# Antibody substitutions against a Pseudomonas DUF2513 domain-containing protein

Target, a DUF2513 domain-containing protein from Pseudomonas: MVRDKNFAKSILQFVEMHDQSRGVNTDMAKLALINYPAMGDSFNYHLDLLVGGGYLRREFTADHAQSFLLLTWTGHDLLETL

Starting antibody Fv, numbered sequentially along each chain: VH: QVQLQQSDAELVKPGASVKISCKASGYILIYAADHWAKQKPEQGLEWIGYIDLYNGNTKYNEKFKGKATLTADKSSSTAYMQLNSLTSEDSAVYFCKRNFGFHWGQGTTLTVSS VL: DIQMTQSPASLSVSVGETVTITCRASENVDKKLAWYQQKQGKSPQLLVYAARSLLDGVPSRFSGSGSGTQYSLKINSLQSEDFGSYYCQHYAKYPPTFGGGTRLEIK

The predicted pose of the binder on its target:
Amino acid sequence: MVRDKNFAKSILQFVEMHDQSRGVNTDMAKLALINYPAMGDSFNYHLDLLVGGGYLRREFTADHAQSFLLLTWTGHDLLETL
Amino acid sequence: QVQLQQSDAELVKPGASVKISCKASGYILIYAADHWAKQKPEQGLEWIGYIDLYNGNTKYNEKFKGKATLTADKSSSTAYMQLNSLTSEDSAVYFCKRNFGFHWGQGTTLTVSS
Amino acid sequence: DIQMTQSPASLSVSVGETVTITCRASENVDKKLAWYQQKQGKSPQLLVYAARSLLDGVPSRFSGSGSGTQYSLKINSLQSEDFGSYYCQHYAKYPPTFGGGTRLEIK
């Protein structure tokens, strides 16, 4: 997998634009940003990079069936440079 | 909010071609894809294919290969579907949609009549 | 292709009743399933994604459930504005096929 800064930007933009009181549902973000199922691997790869880098925080529901994405302070900073 | 506007209804003769447009306005993601679906009056929905507006890549349902051709103009955020060699079986309402299914166009009715 | 078998094909009910629509996939779709409502003469509107997640603004009387191959949309305390057609769609792989639809009519 190769890092695509434009795709990473699109993930950050989507989270910023659709953020609600508990963040953005991860499956909703994925659905909005992939055009076909095979892009799911690219979404997961970029999400892992953004979460691991501290640009997004992922919060799971108690039953672990869903997760929500929150844009961090440094995530906002990164989005401004991309 | 993305809003999708499709071109007007078409009445065409068998054997003709038609080009249906789908223009987006409002906030547009860099990675945007336009999906197309067919709905006949008494039948359900069929997925036709998509076009990635960023890079022009397409994917088609095998049933529609050769029938439908998808193109896009990303500078105007407009996608197009051309339907070729029209028959009465192509008479339907055609929808474009984006962001999976958050945003749908209003539909374009195609009538193929001799 | 994954076939989506939706039932019932039509249903006639009164306001205030509870309705359940089912959708069965021919193979596991792993909760990659959406529900749409379509009013006559209008475009479909997304209600539920990821099997059970309601889109913002959808009334809480709607709920989605299911896993694997078996999914349901439930409408509690049906309102007059809920009549129309309902479709499921999977997005687990190509092509992302739709169920045959359920026409919900007010008795």

All structures and binding effects here are computed predictions, not experimental measurements.

## Light-chain tyrosine 94 to leucine

Q: What does a smaller side chain do here in CDR-L3?

A: It is predicted to stabilize the complex, and this mutant becomes the working design. Leu94 keeps target Pro37 but gives up packing and a hydrogen bond with Tyr36. New contacts may compensate: heavy-chain His35 bonds to the target's Asn35 backbone, and heavy-chain Phe100 meets Ile34 and Pro37.

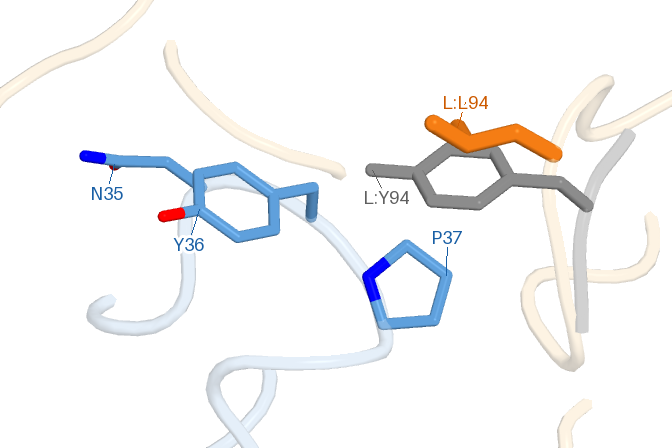
Light-chain tyrosine 94 (gray) to leucine (orange), with target Asn35, Tyr36 and Pro37 in blue. In every panel, a dashed line is a polar contact in that particular model; some don't hold up in repeat predictions, and the text doesn't count them.

## Heavy-chain tyrosine 27 to asparagine and isoleucine 28 to phenylalanine

Q: Can the aromatic ring move one place along CDR-H1?

A: The pair is computed to be unfavorable and is dropped. Phe28 reaches target Met17, but Asn27 loses tyrosine's contacts with Gln13, Met17, His18 and the Phe14 backbone. The new ring apparently replaces only part of the old one's hold on this helix.

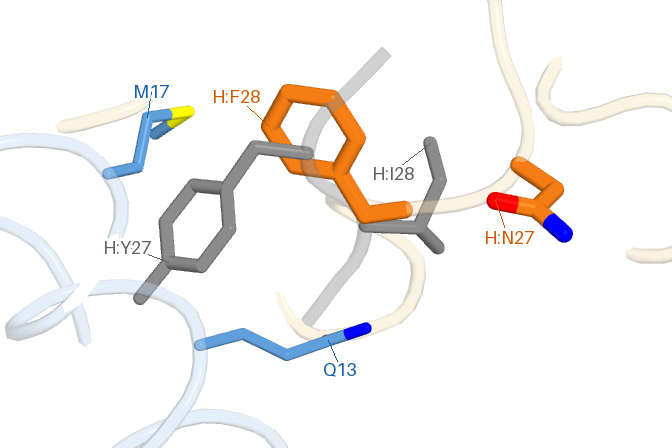
Heavy-chain tyrosine 27 to asparagine and isoleucine 28 to phenylalanine near target Gln13 and Met17, with the old binder overlaid on the new pose.

## Heavy-chain isoleucine 30 to threonine

Q: Does a hydroxyl suit this CDR-H1 position?

A: Threonine is predicted to destabilize the complex, so isoleucine stays. Thr30 still touches target Asn6 and adds hydrogen bonds to Gln13, while heavy-chain Tyr31 gains contacts too. These gains do not explain the result.

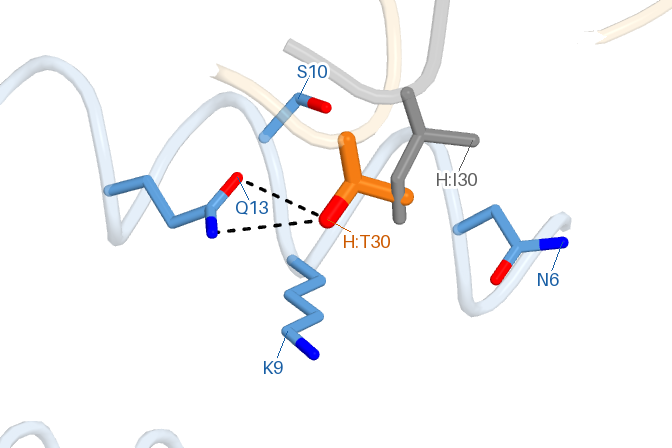
Heavy-chain isoleucine 30 to threonine near target Asn6 and Gln13.

## Heavy-chain leucine 29 to proline and light-chain tyrosine 49 to arginine

Q: How do these CDR-H1 and framework substitutions fare together?

A: They are computed to be strongly unfavorable and are discarded. Leu29 lay against target Ser10 and Leu33, and Tyr49 against Asn25, Asp27, Met28 and Leu31. The mutant cannot be placed reliably, so a distorted loop or lost aromatic packing are only possible causes.

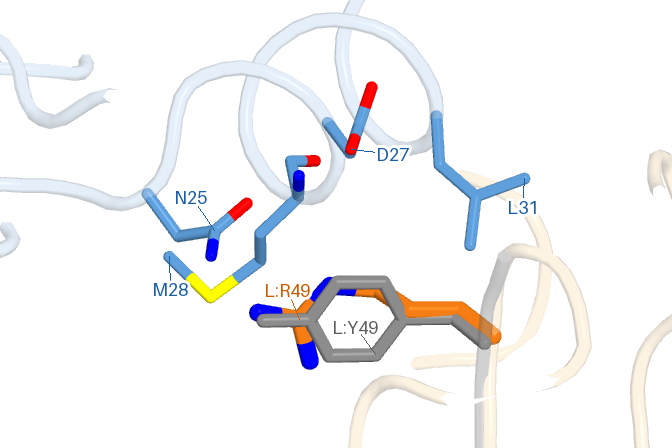
Light-chain tyrosine 49 to arginine, overlaid on the earlier pose near target Asn25, Asp27, Met28 and Leu31.

## Heavy-chain aspartate 52 to glutamate and phenylalanine 100 to leucine

Q: What follows from a longer acid in CDR-H2 and a smaller hydrophobic residue in CDR-H3?

A: The computed effect is favorable, and both join the working design. Glu52 hydrogen-bonds to target Asn35, which aspartate only grazed. Leu100 trades packing on Leu31 for Asn35 and forms a backbone bond with Ile34, while neighboring Gly101 forms one with Leu31. Longer reach or a closer-fitting loop could be responsible.

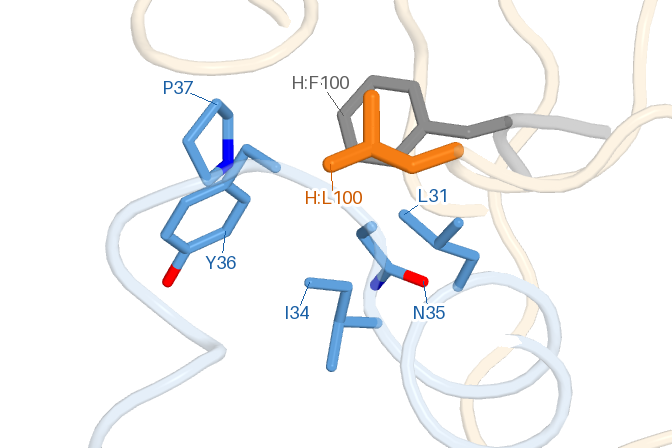
Heavy-chain phenylalanine 100 to leucine near target Leu31 and Ile34 through Pro37.

## Heavy-chain tyrosine 31 to leucine

Q: Can leucine stand in for this CDR-H1 aromatic?

A: The substitution is predicted to destabilize the complex and is not kept. Tyr31 hydrogen-bonds to target Asp4 and rests against Asp4, Asn6 and Phe7. Leucine retains only Phe7, suggesting that tyrosine's shape and hydroxyl suit this partly polar patch.

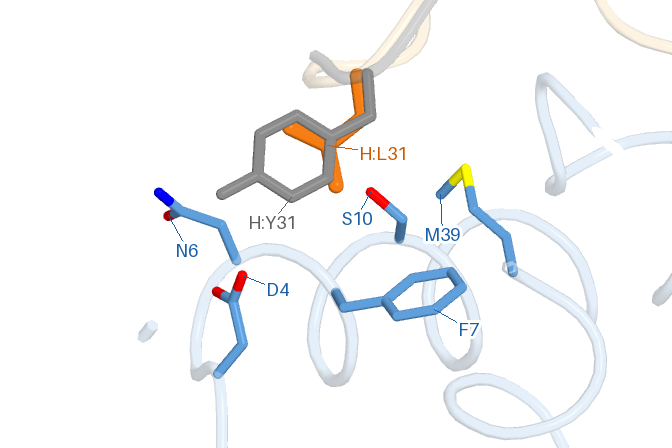
Heavy-chain tyrosine 31 to leucine near target Asp4, Asn6 and Phe7.

## Heavy-chain tyrosine 31 to arginine and light-chain alanine 92 to tyrosine

Q: What about a positive charge in CDR-H1 with a ring in CDR-L3?

A: This mutant is computed to be very unfavorable and is set aside. Arg31 makes a salt bridge with target Asp4 and keeps Asn6 and Phe7, while position 92 only brushes Pro37 either way. The contacts leave the large penalty unexplained.

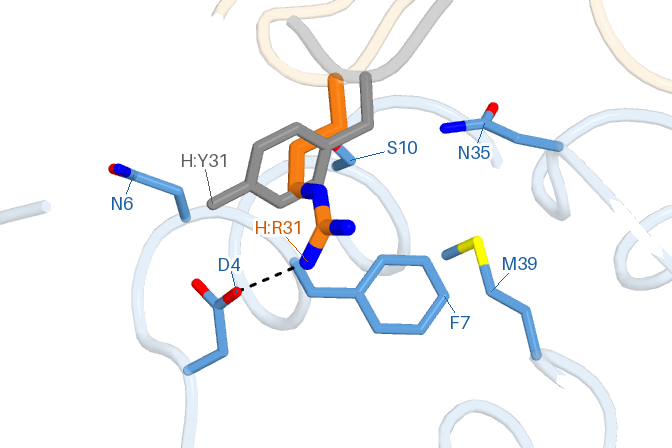
Heavy-chain tyrosine 31 to arginine near target Asp4, Asn6 and Phe7.

## Heavy-chain phenylalanine 102 to glutamate and light-chain arginine 52 to serine

Q: What happens when CDR-H3 gains an acid and CDR-L2 loses a base?

A: Marked destabilization is predicted, and neither substitution is kept. Phe102 covered target Met28 and Leu31, and Arg52 paired with Asp63. No dependable pose emerges, though a charge beside that hydrophobic patch may be costly.

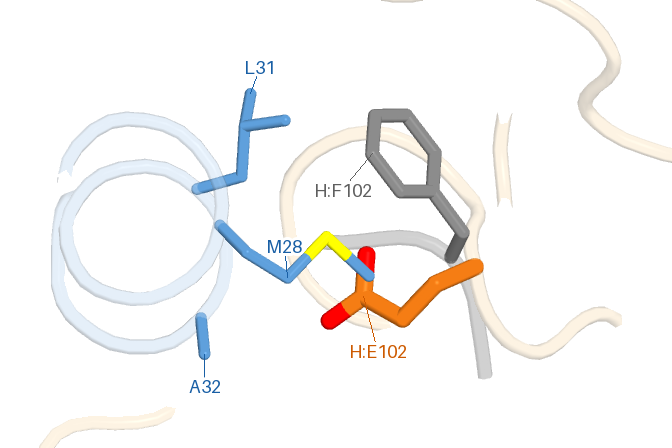
Heavy-chain phenylalanine 102 to glutamate near target Met28, Leu31 and Ala32.

## Heavy-chain isoleucine 30 to lysine and light-chain serine 53 to asparagine

Q: How do these polar replacements in CDR-H1 and CDR-L2 perform?

A: Predicted stability is about the same, so the working design stands. Lys30 preserves contact with target Asn6, and Asn53 touches Gln66 without serine's hydrogen bond.

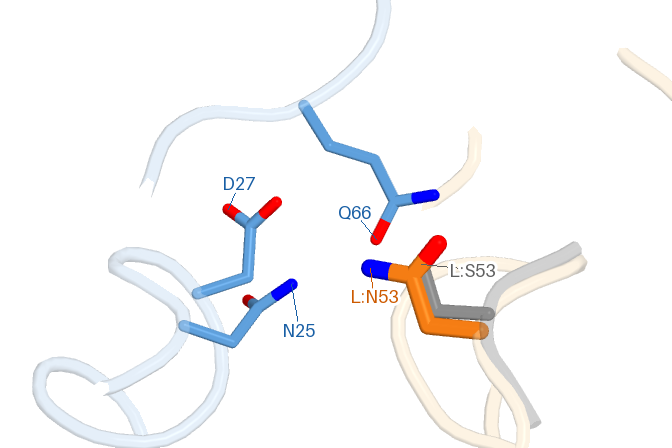
Light-chain serine 53 to asparagine near target Asn25, Asp27 and Gln66.

## Light-chain tyrosine 49 to glutamate and arginine 52 to aspartate

Q: Do two acids suit the region around CDR-L2?

A: They are computed to be highly unfavorable and are rejected. Tyr49 contacted target Asn25, Asp27 and Met28, and Arg52 formed a salt bridge with Asp63. Repulsion from the two target aspartates is plausible, but the mutant's pose is uncertain.

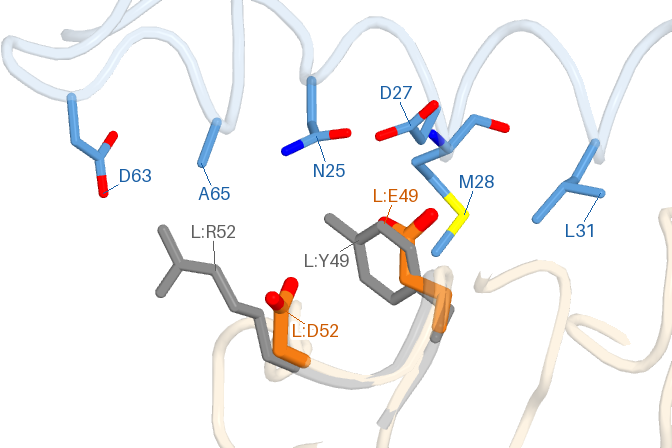
Light-chain tyrosine 49 to glutamate and arginine 52 to aspartate, overlaid on the earlier pose near target Asp27 and Asp63.

## Heavy-chain alanine 32 to asparagine

Q: What does an amide do at this CDR-H1 site?

A: It is predicted to stabilize the complex and is carried forward. Both residues merely skim target Asn35. Heavy-chain Leu100 gains a backbone hydrogen bond with target Leu31, so the benefit may be indirect.

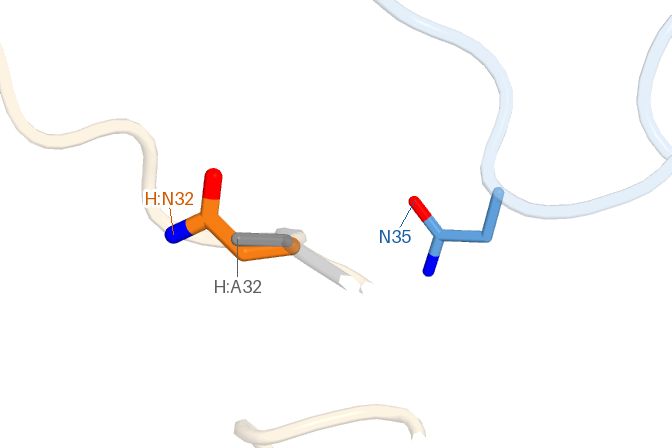
Heavy-chain alanine 32 to asparagine near target Asn35.

## Heavy-chain isoleucine 30 to histidine and light-chain tyrosine 49 to tryptophan

Q: How does the interface respond to these two rings?

A: The pair is predicted to destabilize the complex greatly and is dropped. Ile30 touched target Asn6, while Tyr49 bonded to Asn25 and lay across Asp27, Met28 and Leu31. Tryptophan may fit poorly, but there is no trustworthy pose and either substitution could be responsible.

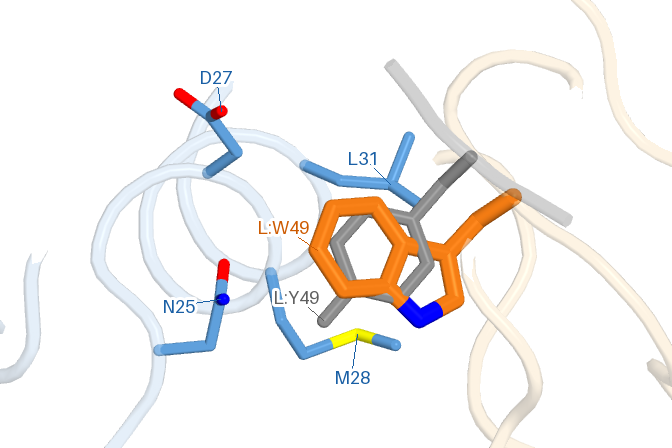
Light-chain tyrosine 49 to tryptophan near target Asn25, Asp27, Met28 and Leu31.

## Heavy-chain glutamate 52 to serine and light-chain leucine 94 to tryptophan

Q: What comes of less bulk in CDR-H2 and more in CDR-L3?

A: The computed result is strongly unfavorable, leaving the working design unchanged. Ser52 loses the hydrogen bond to target Asn35. Trp94 adds contact with Tyr36, but CDR-H3 loses Asn99's packing and Leu100's backbone bond to target Leu31, perhaps through crowding.

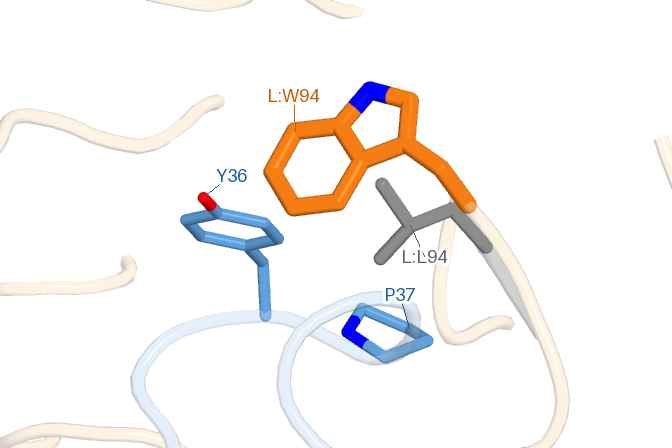
Light-chain leucine 94 to tryptophan near target Tyr36 and Pro37.

## Heavy-chain tyrosine 50 to asparagine

Q: Can a small amide replace this CDR-H2 ring?

A: A large destabilization is predicted, so tyrosine remains. Asn50 exchanges packing against target Tyr36 for a bond to the Asn35 backbone, and heavy-chain Glu52 and Leu100 each lose a hydrogen bond. The ring probably helps seat this target loop.

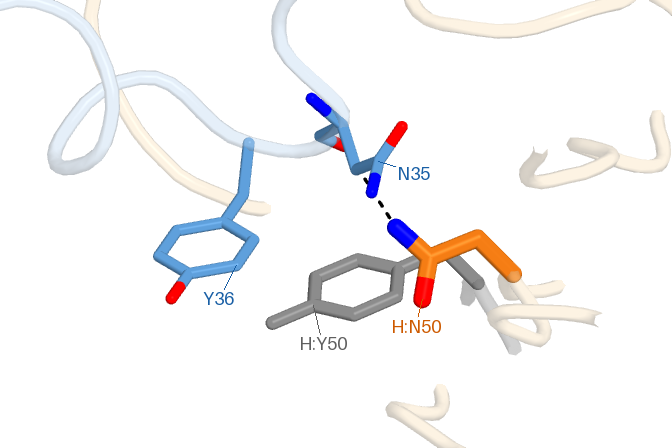
Heavy-chain tyrosine 50 to asparagine near target Asn35 and Tyr36.

## Light-chain arginine 52 to glycine

Q: What does removing this CDR-L2 side chain do?

A: It is computed to be roughly neutral and is not adopted. The salt bridge to target Asp63 disappears, as does heavy-chain Leu100's backbone bond to Leu31, so neither seems essential. Losing the bridge is therefore unlikely to explain the earlier paired mutants by itself.

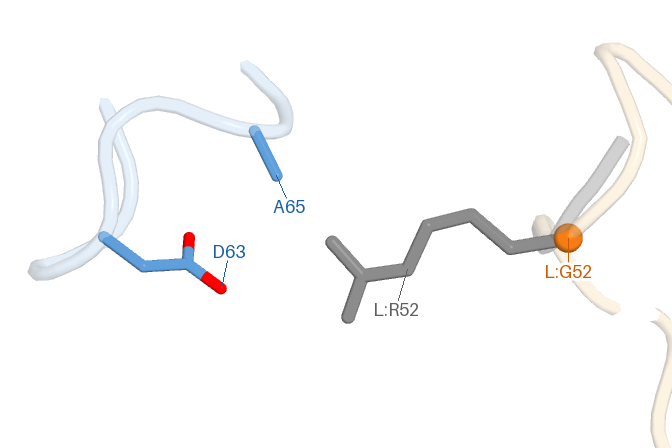
Light-chain arginine 52 to glycine near target Asp63 and Ala65.

## Heavy-chain glycine 101 to methionine

Q: What does adding a side chain do here in CDR-H3?

A: Methionine is computed to be unfavorable, and glycine stays. Met101 loses the backbone bond to target Leu31 and offers little packing in return, while heavy-chain Asn99 loses contact with Ala32. Glycine may let the loop approach more closely.

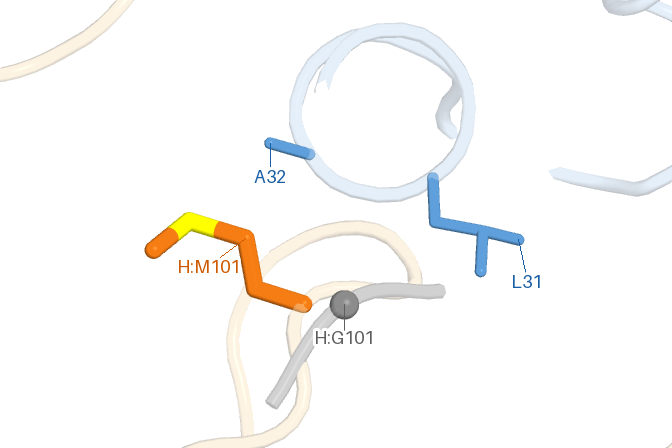
Heavy-chain glycine 101 to methionine near target Leu31 and Ala32.

## Heavy-chain phenylalanine 102 to proline and light-chain leucine 55 to lysine

Q: How does a CDR-H3 proline fare with a CDR-L2 lysine?

A: Together they are predicted to stabilize the complex, and both enter the working design. Pro102 keeps target Met28, which position 55 still hardly reaches. Heavy-chain Leu100 gains packing on Leu31, but two backbone bonds vanish. Proline might stiffen the loop usefully, though the contacts give no clear explanation.

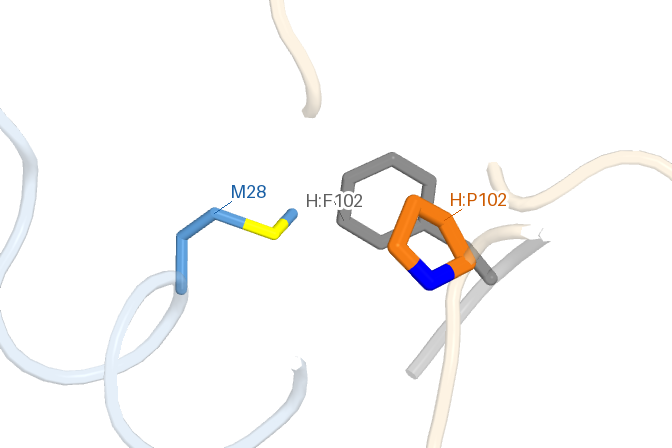
Heavy-chain phenylalanine 102 to proline near target Met28.

## Heavy-chain tyrosine 31 to methionine and leucine 100 to glutamine

Q: Do these flexible side chains suit CDR-H1 and CDR-H3?

A: The mutant is computed to be unfavorable and is not retained. Met31 gains target Ser10 but loses Asp4. Gln100 gives up leucine's contacts with Leu31, Ile34, Tyr36 and Pro37, plausibly because an amide matches that hydrophobic surface poorly.

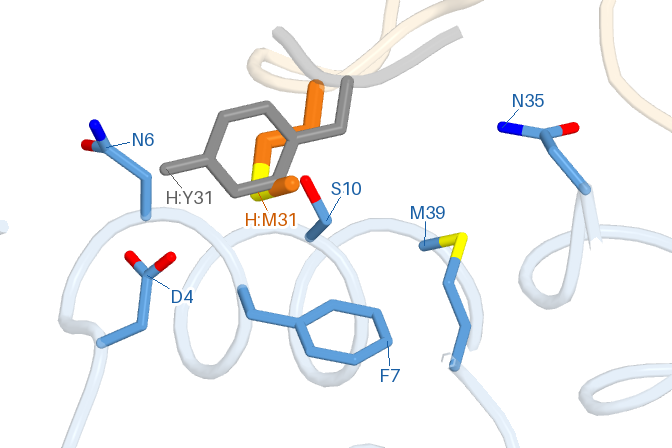
Heavy-chain tyrosine 31 to methionine near target Asp4, Asn6, Phe7 and Ser10.

## The final design and what the target wants

The best design combines heavy-chain Asn32, Glu52, Leu100 and Pro102 with light-chain Lys55 and Leu94. It is computed to be far more favorable than the start, with a confidently modelled interface.

Final sequence: VH: QVQLQQSDAELVKPGASVKISCKASGYILIYNADHWAKQKPEQGLEWIGYIELYNGNTKYNEKFKGKATLTADKSSSTAYMQLNSLTSEDSAVYFCKRNLGPHWGQGTTLTVSS VL: DIQMTQSPASLSVSVGETVTITCRASENVDKKLAWYQQKQGKSPQLLVYAARSLKDGVPSRFSGSGSGTQYSLKINSLQSEDFGSYYCQHYAKLPPTFGGGTRLEIK

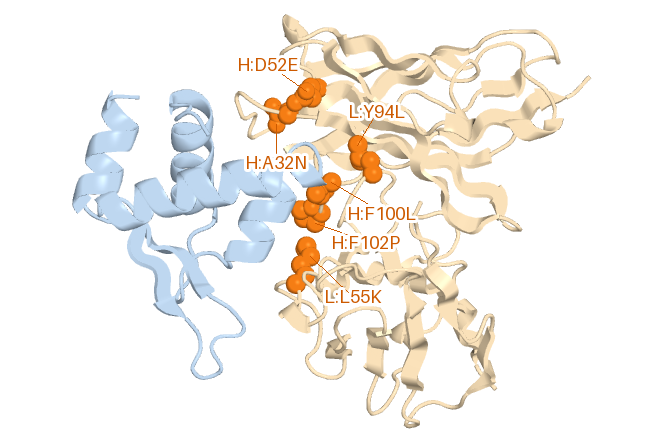
The final complex, with the target pale blue, the binder pale orange and side chains that differ from the start as orange spheres.

The predictions favor a close fit around target Leu31 through Pro37. On the heavy chain, that means an aromatic Tyr50 against Tyr36, a Glu52 long enough to bond with Asn35, a hydrophobic Leu100 and a compact Gly101. Heavy-chain Asn32 and light-chain Leu94 each help individually, whereas Glu52, Leu100, Pro102 and Lys55 are supported only as members of pairs.

Three tyrosines flank this center: heavy-chain Tyr31 at target Asp4, Asn6 and Phe7, heavy-chain Tyr27 at Gln13 and Met17, and light-chain Tyr49 at Asn25, Asp27 and Met28. Every mutant replacing one fares worse, although only Tyr31 is changed alone.

The predictions also favor keeping acids away from target Asp27 and Met28, and avoiding threonine at heavy-chain position 30. An added hydrogen bond or salt bridge is no assurance of better predicted binding, especially when it costs a well-packed ring.